Biochemist: This site asks an antibody to grip helices where small hydrophobic side chains lie among charges and amides, so it must cover greasy patches without stranding polar groups. The target comes from a Pseudomonas methyl-accepting chemotaxis protein.

The target sequence is: MTSANAVHITQIASLLRSLRDAVNELEQFELAHVKHLTGDQTVDSRQSLSQCFANFQNSITDMGNGLASVAVATGEVSEL

The starting antibody Fv is: VH: QVQLQESGPGLVKPSETLSLTCTVSGFSISDDDLHWVRQAPGKGLEWLGVIYGNSRTQYNTPFTSRLTISVDTSKNQFSLKLSSVTAADTAVYYCARNEWFLRFHWGQGTLVTVSS VL: EIVLTQSPDFQSVTPKEKVTITCRASQSSENNLHWYQQKPDQSPKLLIKHASALDSGIPSRFSGSGSGTDFTLTINSLEAEDAATYYCQQQKGAALTFGQGTKLEIK

Backbone model:
Amino acid sequence: MTSANAVHITQIASLLRSLRDAVNELEQFELAHVKHLTGDQTVDSRQSLSQCFANFQNSITDMGNGLASVAVATGEVSEL
Amino acid sequence: QVQLQESGPGLVKPSETLSLTCTVSGFSISDDDLHWVRQAPGKGLEWLGVIYGNSRTQYNTPFTSRLTISVDTSKNQFSLKLSSVTAADTAVYYCARNEWFLRFHWGQGTLVTVSS
Amino acid sequence: EIVLTQSPDFQSVTPKEKVTITCRASQSSENNLHWYQQKPDQSPKLLIKHASALDSGIPSRFSGSGSGTDFTLTINSLEAEDAATYYCQQQKGAALTFGQGTKLEIK
């Protein structure tokens, strides 16, 4: 039986997947932009930017795991 | 139906590069976290690394200088390369898929022996 | 670095008895702790996800509990087929950590 809560959990999961994709696209664009800069600043900038995106992606993964914990706790796992 | 299958040479010579491919069916590899895990004979499970977002990798600390994980979305495959191998790299190698721990699927594993 | 410490490393048990395996995490990730069963010459099999939810097809004699840093896998009324090595596994971000394993044998 699909509940209103199962619909919202599925919607949030879909939004998190879209957010992950958008963050991936932004990272690729920003890394390409940094690649066009000259001098030694590109090495430090790429490392710092890469770490920011790694933190962002890890946060999205943690939100997905948190959503999964909610789905398990409410008995609505079958919709994910 | 999600399936993962490891493939590659079962024997690799010391100092060479171990190269494995995981072929995936039942999902797009751009949607999930794609892991490599290994298990030396008689030992526990050891996480090697992950690729997600088709390009971002994170490697377990002992392997950062030797490990490369990559993806080929056109073939729905992802790969492991481990350079400068020794006998200590003899293990069963598993690929695995993770979607926020809602779904976690293992390959069947492939034994790689590092020997002269 | 996250370390998962399982207890015990090994246990020899009689069928029908209750078995308890613990896993202590050096860092909390709430309920992002999972349990696997591995039999000889097989890939690991997911038993319990998110600390307490049985994976599909897993017998109800298995249960999991805990949150934060202290977790327990329980087998109520052990069966002979439960002889295996059990691993806890935590994810923080995209990184995975495995416990060292607990081997159960039948007396």
């Amino acid at each position: 039986m699909t509940s209103a809560n199962a619909v919202h959990i599925t919607q949030i999961a879909s939004l998190l997947r879209s957010l992950r994709d958008a963050v991936n696209e932004l990272e690729q664009f920003e890394l390409a932009h940094v690649k066009h800069l000259t001098g030694d600043q590109t090495v430090d900038s790429r490392q710092s930017l890469s770490q920011c995106f790694a933190n962002f992606q890890n946060s999205i993964t943690d939100m997905g795991n948190g959503l999964a914990s909610v789905a398990v706790a409410t008995g609505e796992v079958s919709e994910l | 139906q999600v399936q993962l299958q490891e493939s590659g040479p079962g024997l690799v010579k010391p100092s060479e590069t171990l190269s494995l491919t995981c072929t995936v069916s039942g999902f797009s590899i751009s949607d999930d976290d794609l892991h490599w895990v290994r298990q030396a004979p008689g030992k526990g499970l050891e996480w090697l690394g992950v690729i997600y977002g088709n390009s971002r990798t994170q490697y377990n600390t002992p392997f950062t200088s030797r490990l490369t994980i990559s993806v080929d979305t056109s073939k729905n495959q992802f790969s492991l390369k481990l350079s400068s191998v020794t006998a200590a790299d003899t293990a069963v190698y598993y690929c695995a898929r993770n979607e926020w721990f809602l779904r976690f699927h293992w390959g069947q594993g492939t034994l790689v022996t590092v020997s002269s | 670095e996250i370390v998962l410490t399982q207890s015990p490393d090994f246990q020899s048990v009689t069928p029908k008895e209750k078995v308890t395996i613990t896993c202590r995490a050096s860092q909390s990730s709430e309920n992002n702790l999972h349990w696997y069963q591995q039999k000889p010459d097989q890939s690991p099999k997911l038993l319990i996800k998110h600390a307490s939810a049985l994976d599909s097809g897993i017998p109800s004699r298995f249960s999991g509990s805990g949150s934060g840093t202290d977790f327990t896998l329980t087998i109520n009324s052990l069966e002979a087929e439960d002889a295996a090595t059990y691993y806890c596994q935590q994810q923080k971000g995209a990184a995975l950590t495995f416990g060292q394993g607990t081997k159960l044998e039948i007396k």

Structural biologist: Every structure and binding verdict here comes from computation rather than experiment. Numbering runs sequentially along each chain, following no antibody convention. Each mutant is built on and compared with the reference, the best design so far.

Biochemist: Consider heavy-chain L102P+R103N, in CDR-H3. Does it raise, lower, or preserve binding?

Structural biologist: It is predicted to preserve it, so the reference stays. Proline gives up leucine's packing on target A68 and only grazes target L80. Asparagine loses arginine's contacts with L80 but removes a positive charge near target R17. That relief, with new packing of heavy-chain F101 on target L67 and L80, may offset the losses.

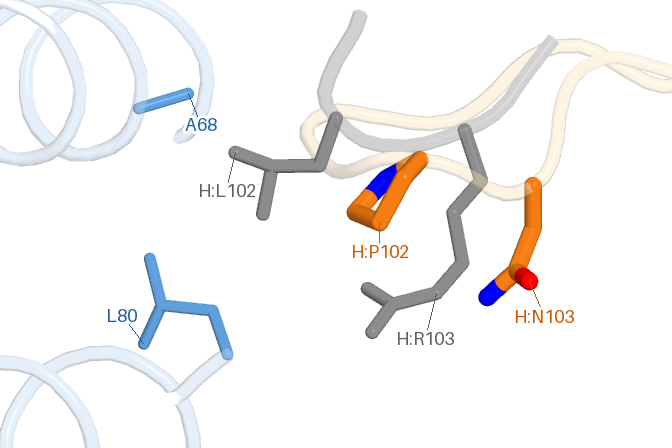
Heavy-chain L102P+R103N near target A68 and L80, with old side chains gray, new ones orange and target residues blue. The close-ups each come from a single predicted structure, whose polar contacts are dashed; only those that persist from model to model count as bonds in the text.

Biochemist: What is the impact of light-chain G93S+A95P, in CDR-L3?

Structural biologist: Predicted binding strength decreases. The backbone of light-chain G93 hydrogen-bonds to target D62 in the reference, while light-chain A95 has no lasting contact. The mutant has no reliable docking, and I cannot separate the mutations.

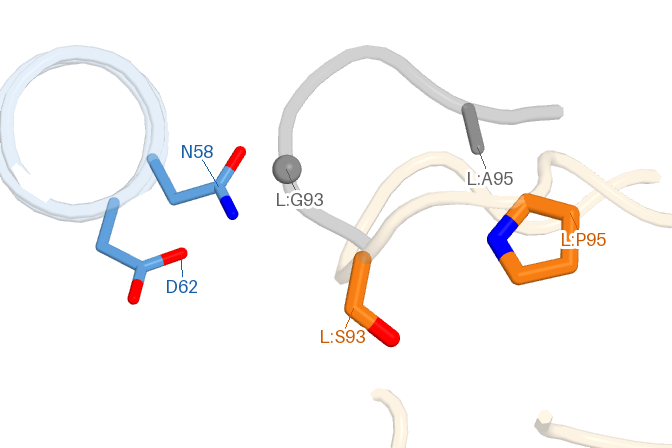
Light-chain G93S+A95P near target N58 and D62.

Biochemist: Should light-chain G93L be avoided?

Structural biologist: Yes, modelled binding drops, and the antibody's placement becomes uncertain. Glycine's small size or backbone flexibility may be what lets this loop reach target D62.

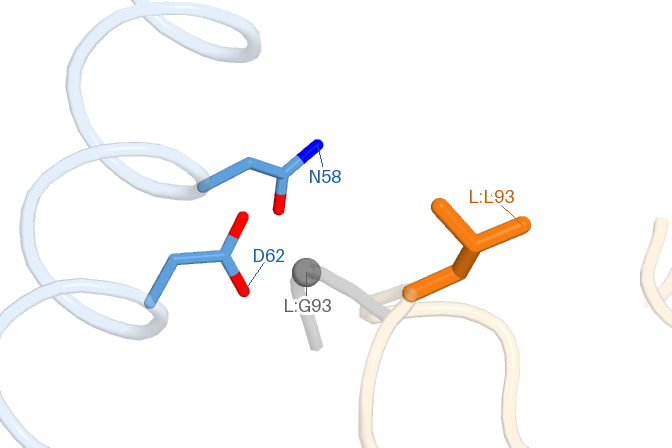
Light-chain G93L laid onto the reference pose, beside target N58 and D62.

Biochemist: Consider heavy-chain F101L + light-chain G93T. Does binding rise, fall or hold?

Structural biologist: It is expected to fall. Heavy-chain F101 only brushes target N65 beforehand, and no trustworthy complex emerges afterward. Losing the glycine that bonds to target D62 is a plausible cause, though the leucine may contribute.

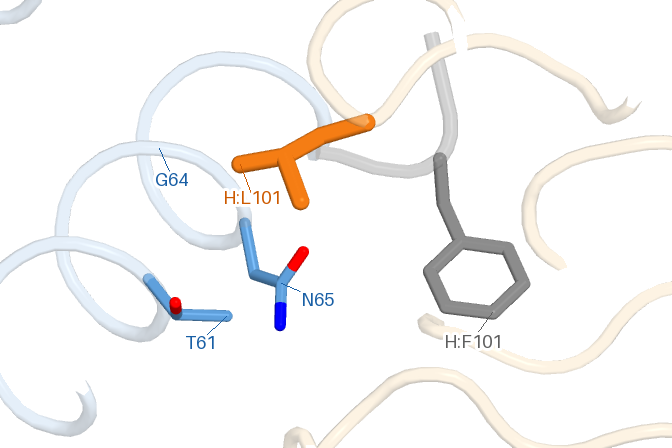
Heavy-chain F101L near target T61, G64 and N65.

Biochemist: How does heavy-chain W100I, in CDR-H3, affect binding strength?

Structural biologist: Computed binding weakens. The tryptophan rests against target A13, L16, R17 and G64, whereas the mutant cannot be placed with confidence. In this reference, the broad ring may help seat the loop.

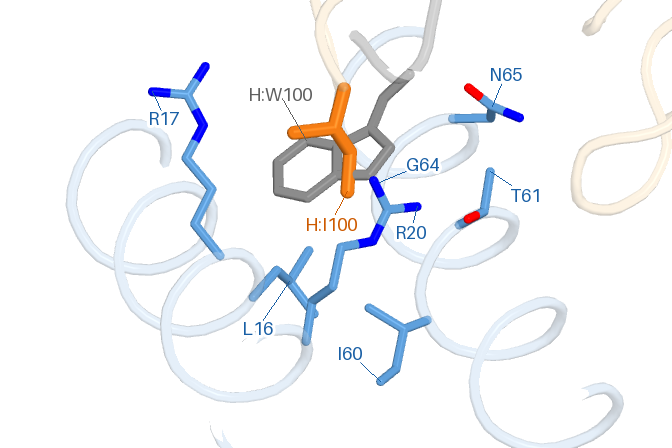
Heavy-chain W100I among target L16, R17, R20 and G64.

Biochemist: Should heavy-chain Y52W+R56S, in CDR-H2, be avoided?

Structural biologist: No, it boosts predicted binding and becomes the reference. Tyrosine lies against target Q57; the larger tryptophan also reaches target N58 and hydrogen-bonds to target T61. Serine trades arginine's salt bridge with target E27 for a hydrogen bond, keeping target A54 but releasing target S50, F53 and Q57. Heavy-chain D33 and N54 gain hydrogen bonds to target T61 and E27, respectively. The loop may fit better, but neither mutation earns the credit alone.

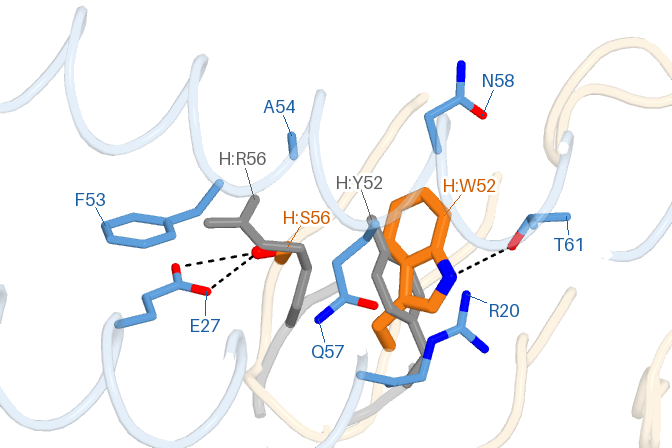
Heavy-chain Y52W+R56S near target E27, A54, Q57, N58 and T61.

Biochemist: Take heavy-chain S30T + light-chain H50Q, in CDR-H1 and CDR-L2. Is binding raised, lowered or preserved?

Structural biologist: Preserved, in the prediction, and neither is kept. Threonine, like serine, just skims target N24. Glutamine retains histidine's packing on target A68 and V72 and adds a hydrogen bond to target S69, but heavy-chain S56 loses its bond to target E27, perhaps cancelling the gain.

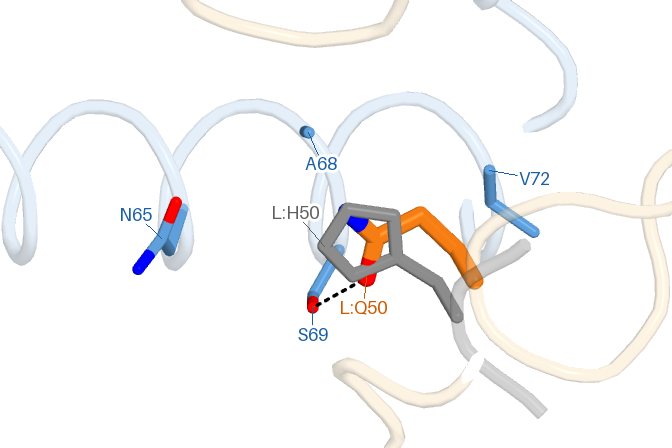
Light-chain H50Q beside target N65, A68, S69 and V72.

Biochemist: Identify the impact of light-chain S29V+A95P, in CDR-L1 and CDR-L3.

Structural biologist: Predicted binding strength decreases sharply. Neither position has much target contact before or after, so the damage is probably indirect, perhaps through loop shape. Heavy-chain D33 lets go of target T61. A new salt bridge from light-chain K92 to target D62 and a hydrogen bond from light-chain N31 to target S69 do not rescue the mutant.

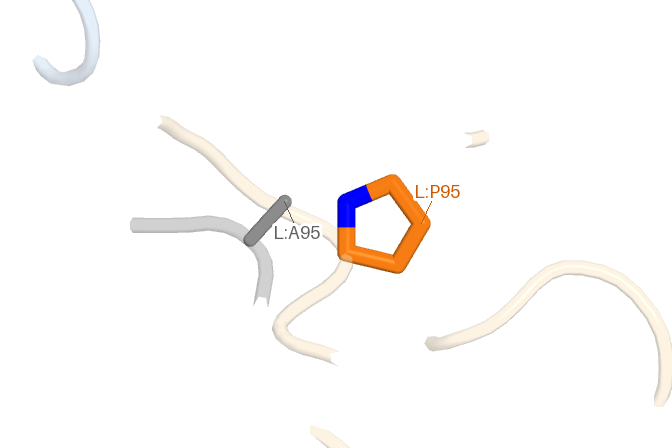
Light-chain A95P, with no target residue close enough to draw.

Biochemist: Should heavy-chain W52S+W100Q be avoided?

Structural biologist: Yes, computed binding drops. Serine still meets target Q57 but loses target N58 and T61. Glutamine hydrogen-bonds to target R20 instead of covering target L16 and R17. New polar contacts apparently cannot repay the loss of both rings.

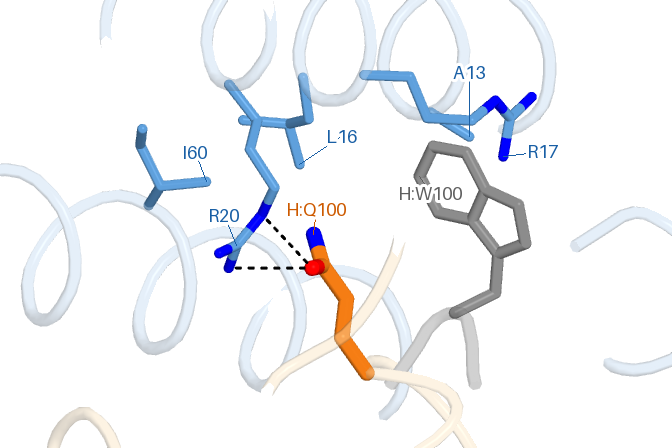
Heavy-chain W100Q near target L16, R17 and R20.

Biochemist: Consider heavy-chain W52S + light-chain Q91H. Does it raise, lower, or preserve binding?

Structural biologist: It lowers predicted binding greatly, leaving no dependable pose. The tryptophan's hold on target Q57, N58 and T61 is removed, while the CDR-L3 glutamine only grazes target T61 and N65 in the reference. Both mutants carrying this serine suffer, which suggests the ring matters, though neither isolates it.

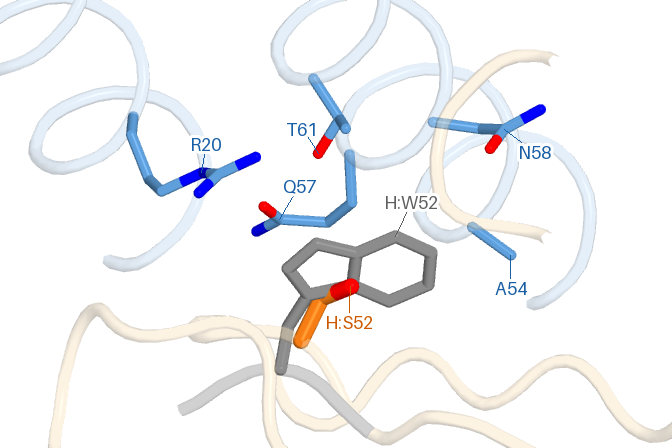
Heavy-chain W52S laid onto the reference pose, near target Q57, N58 and T61.

Biochemist: What does heavy-chain W100I + light-chain N31L do to binding strength?

Structural biologist: Modelled binding strength increases, and this is the new reference. Isoleucine keeps the packing on target L16 and R17 and adds target R20. In CDR-L1, leucine settles against target S69, which asparagine hardly reaches. Heavy-chain F101 also gains target I9 and E79. The same isoleucine hurts the starting design, so its effect seems to depend on the leucine, the altered CDR-H2, or both.

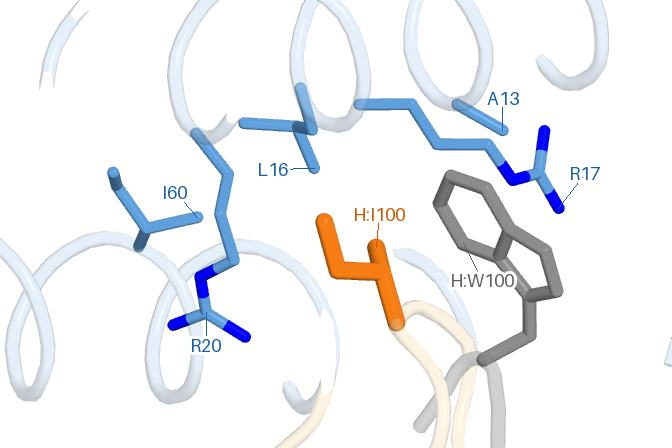
Heavy-chain W100I beside target A13, L16, R17, R20 and I60.

Biochemist: Should heavy-chain S30F+F101I be avoided?

Structural biologist: Not necessarily; it is predicted to be neutral, and the reference stands. The new phenylalanine keeps a backbone hydrogen bond to target N24 and adds packing there. Isoleucine holds target L67 and L80 but loses target I9, A68 and E79. Gain and loss may balance.

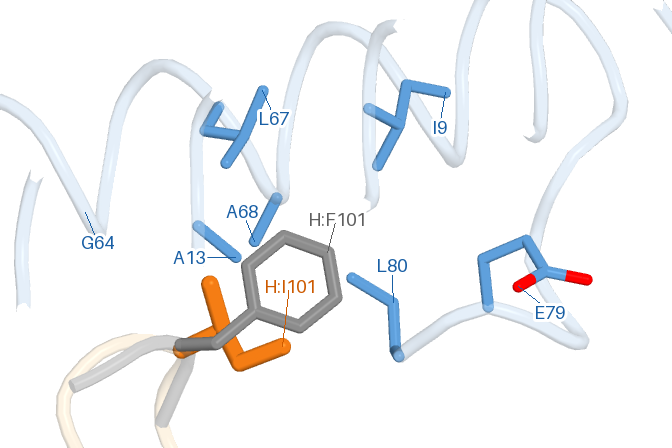
Heavy-chain F101I among target I9, L67, A68, E79 and L80.

Biochemist: Consider heavy-chain D32S+I100V. Does binding rise, fall or hold?

Structural biologist: It holds in the model, so neither is adopted. Aspartate and serine alike scarcely meet target R20. Valine sits against target A13 and L16 instead of L16, R17 and R20, suggesting that a smaller hydrophobic group can serve here.

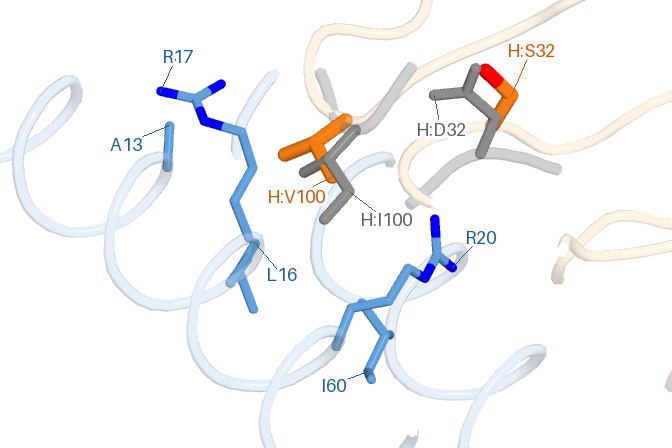
Heavy-chain D32S+I100V near target A13, L16, R17 and R20.

Biochemist: Identify the impact of heavy-chain N54G, in CDR-H2.

Structural biologist: Predicted binding strengthens, and the mutant becomes the reference. Asparagine leans on target E27 and Q28, whereas glycine makes a backbone hydrogen bond to target N24. Heavy-chain W52 gains target A54, and heavy-chain S56 gains packing on target F53 and a backbone bond to target E27. Removing the side chain probably lets the loop nestle closer.

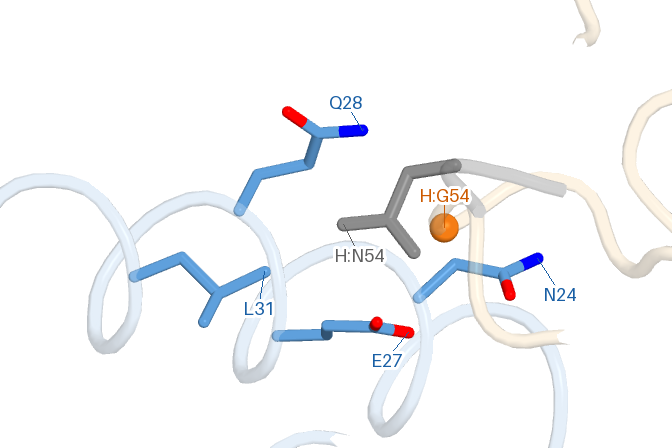
Heavy-chain N54G near target N24, E27 and Q28.

Biochemist: Should heavy-chain S55N be avoided?

Structural biologist: Not necessarily; computed binding is about the same, and the reference stays. Either side chain only brushes target E27 and Q28, so little seems at stake in this CDR-H2 swap.

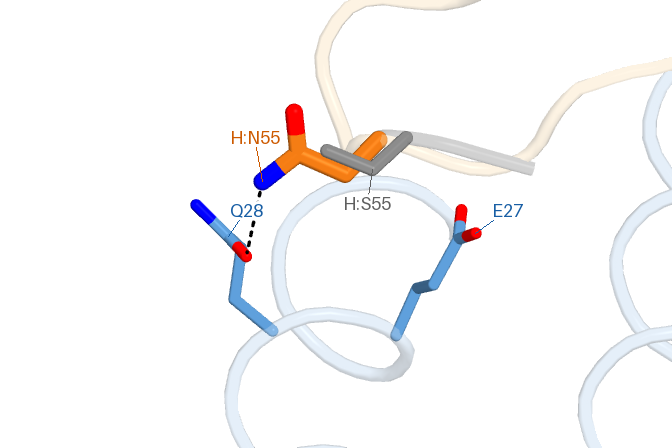
Heavy-chain S55N beside target E27 and Q28.

Biochemist: Consider light-chain K92G, in CDR-L3. Does it raise, lower, or preserve binding?

Structural biologist: It is expected to preserve it, and is not carried forward. Lysine and glycine both make only glancing contact with target N58, so the charge appears dispensable.

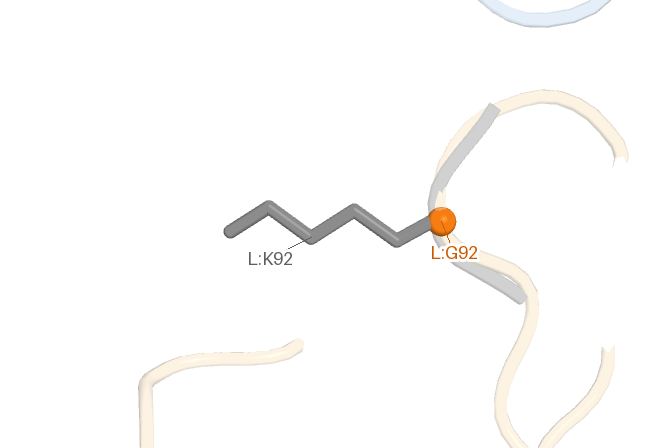
Light-chain K92G, with no target residue near enough to draw.

Biochemist: Which design is best overall?

Structural biologist: The one with heavy-chain Y52W+N54G+R56S+W100I and light-chain N31L. It is predicted to bind far better than the start, with a confidently modelled interface.

Its sequence is: VH: QVQLQESGPGLVKPSETLSLTCTVSGFSISDDDLHWVRQAPGKGLEWLGVIWGGSSTQYNTPFTSRLTISVDTSKNQFSLKLSSVTAADTAVYYCARNEIFLRFHWGQGTLVTVSS VL: EIVLTQSPDFQSVTPKEKVTITCRASQSSELNLHWYQQKPDQSPKLLIKHASALDSGIPSRFSGSGSGTDFTLTINSLEAEDAATYYCQQQKGAALTFGQGTKLEIK

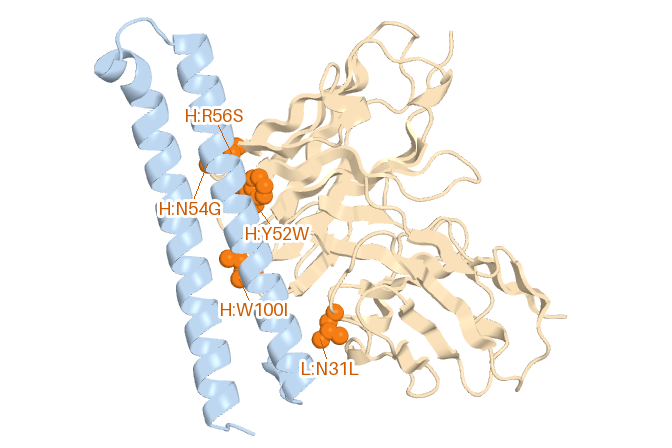
The whole final complex, with the target pale blue, the binder pale orange and side chains that differ from the start as orange spheres.

Biochemist: What does this target want from a binder?

Structural biologist: The predictions favor close backbone contact combined with hydrophobic packing. In CDR-H2, that means a broad ring at heavy-chain 52 against target A54, Q57 and N58, with heavy-chain G54 and S56 approaching target N24 and E27. In the improved setting, a branched hydrophobic residue at heavy-chain 100 covers target L16. Heavy-chain F101 fills the patch around target I9, L67 and L80, where isoleucine also appears tolerable.

Heavy-chain D33, never varied, pairs its charge with target R20. Light-chain L31 and H50 meet target S69, while the backbone of light-chain G93 bonds to target D62 and N65.

The predictions argue against replacing that glycine. Shrinking heavy-chain W52 to serine or putting proline at light-chain 95 also looks unwise, although the evidence for both comes only from paired mutations.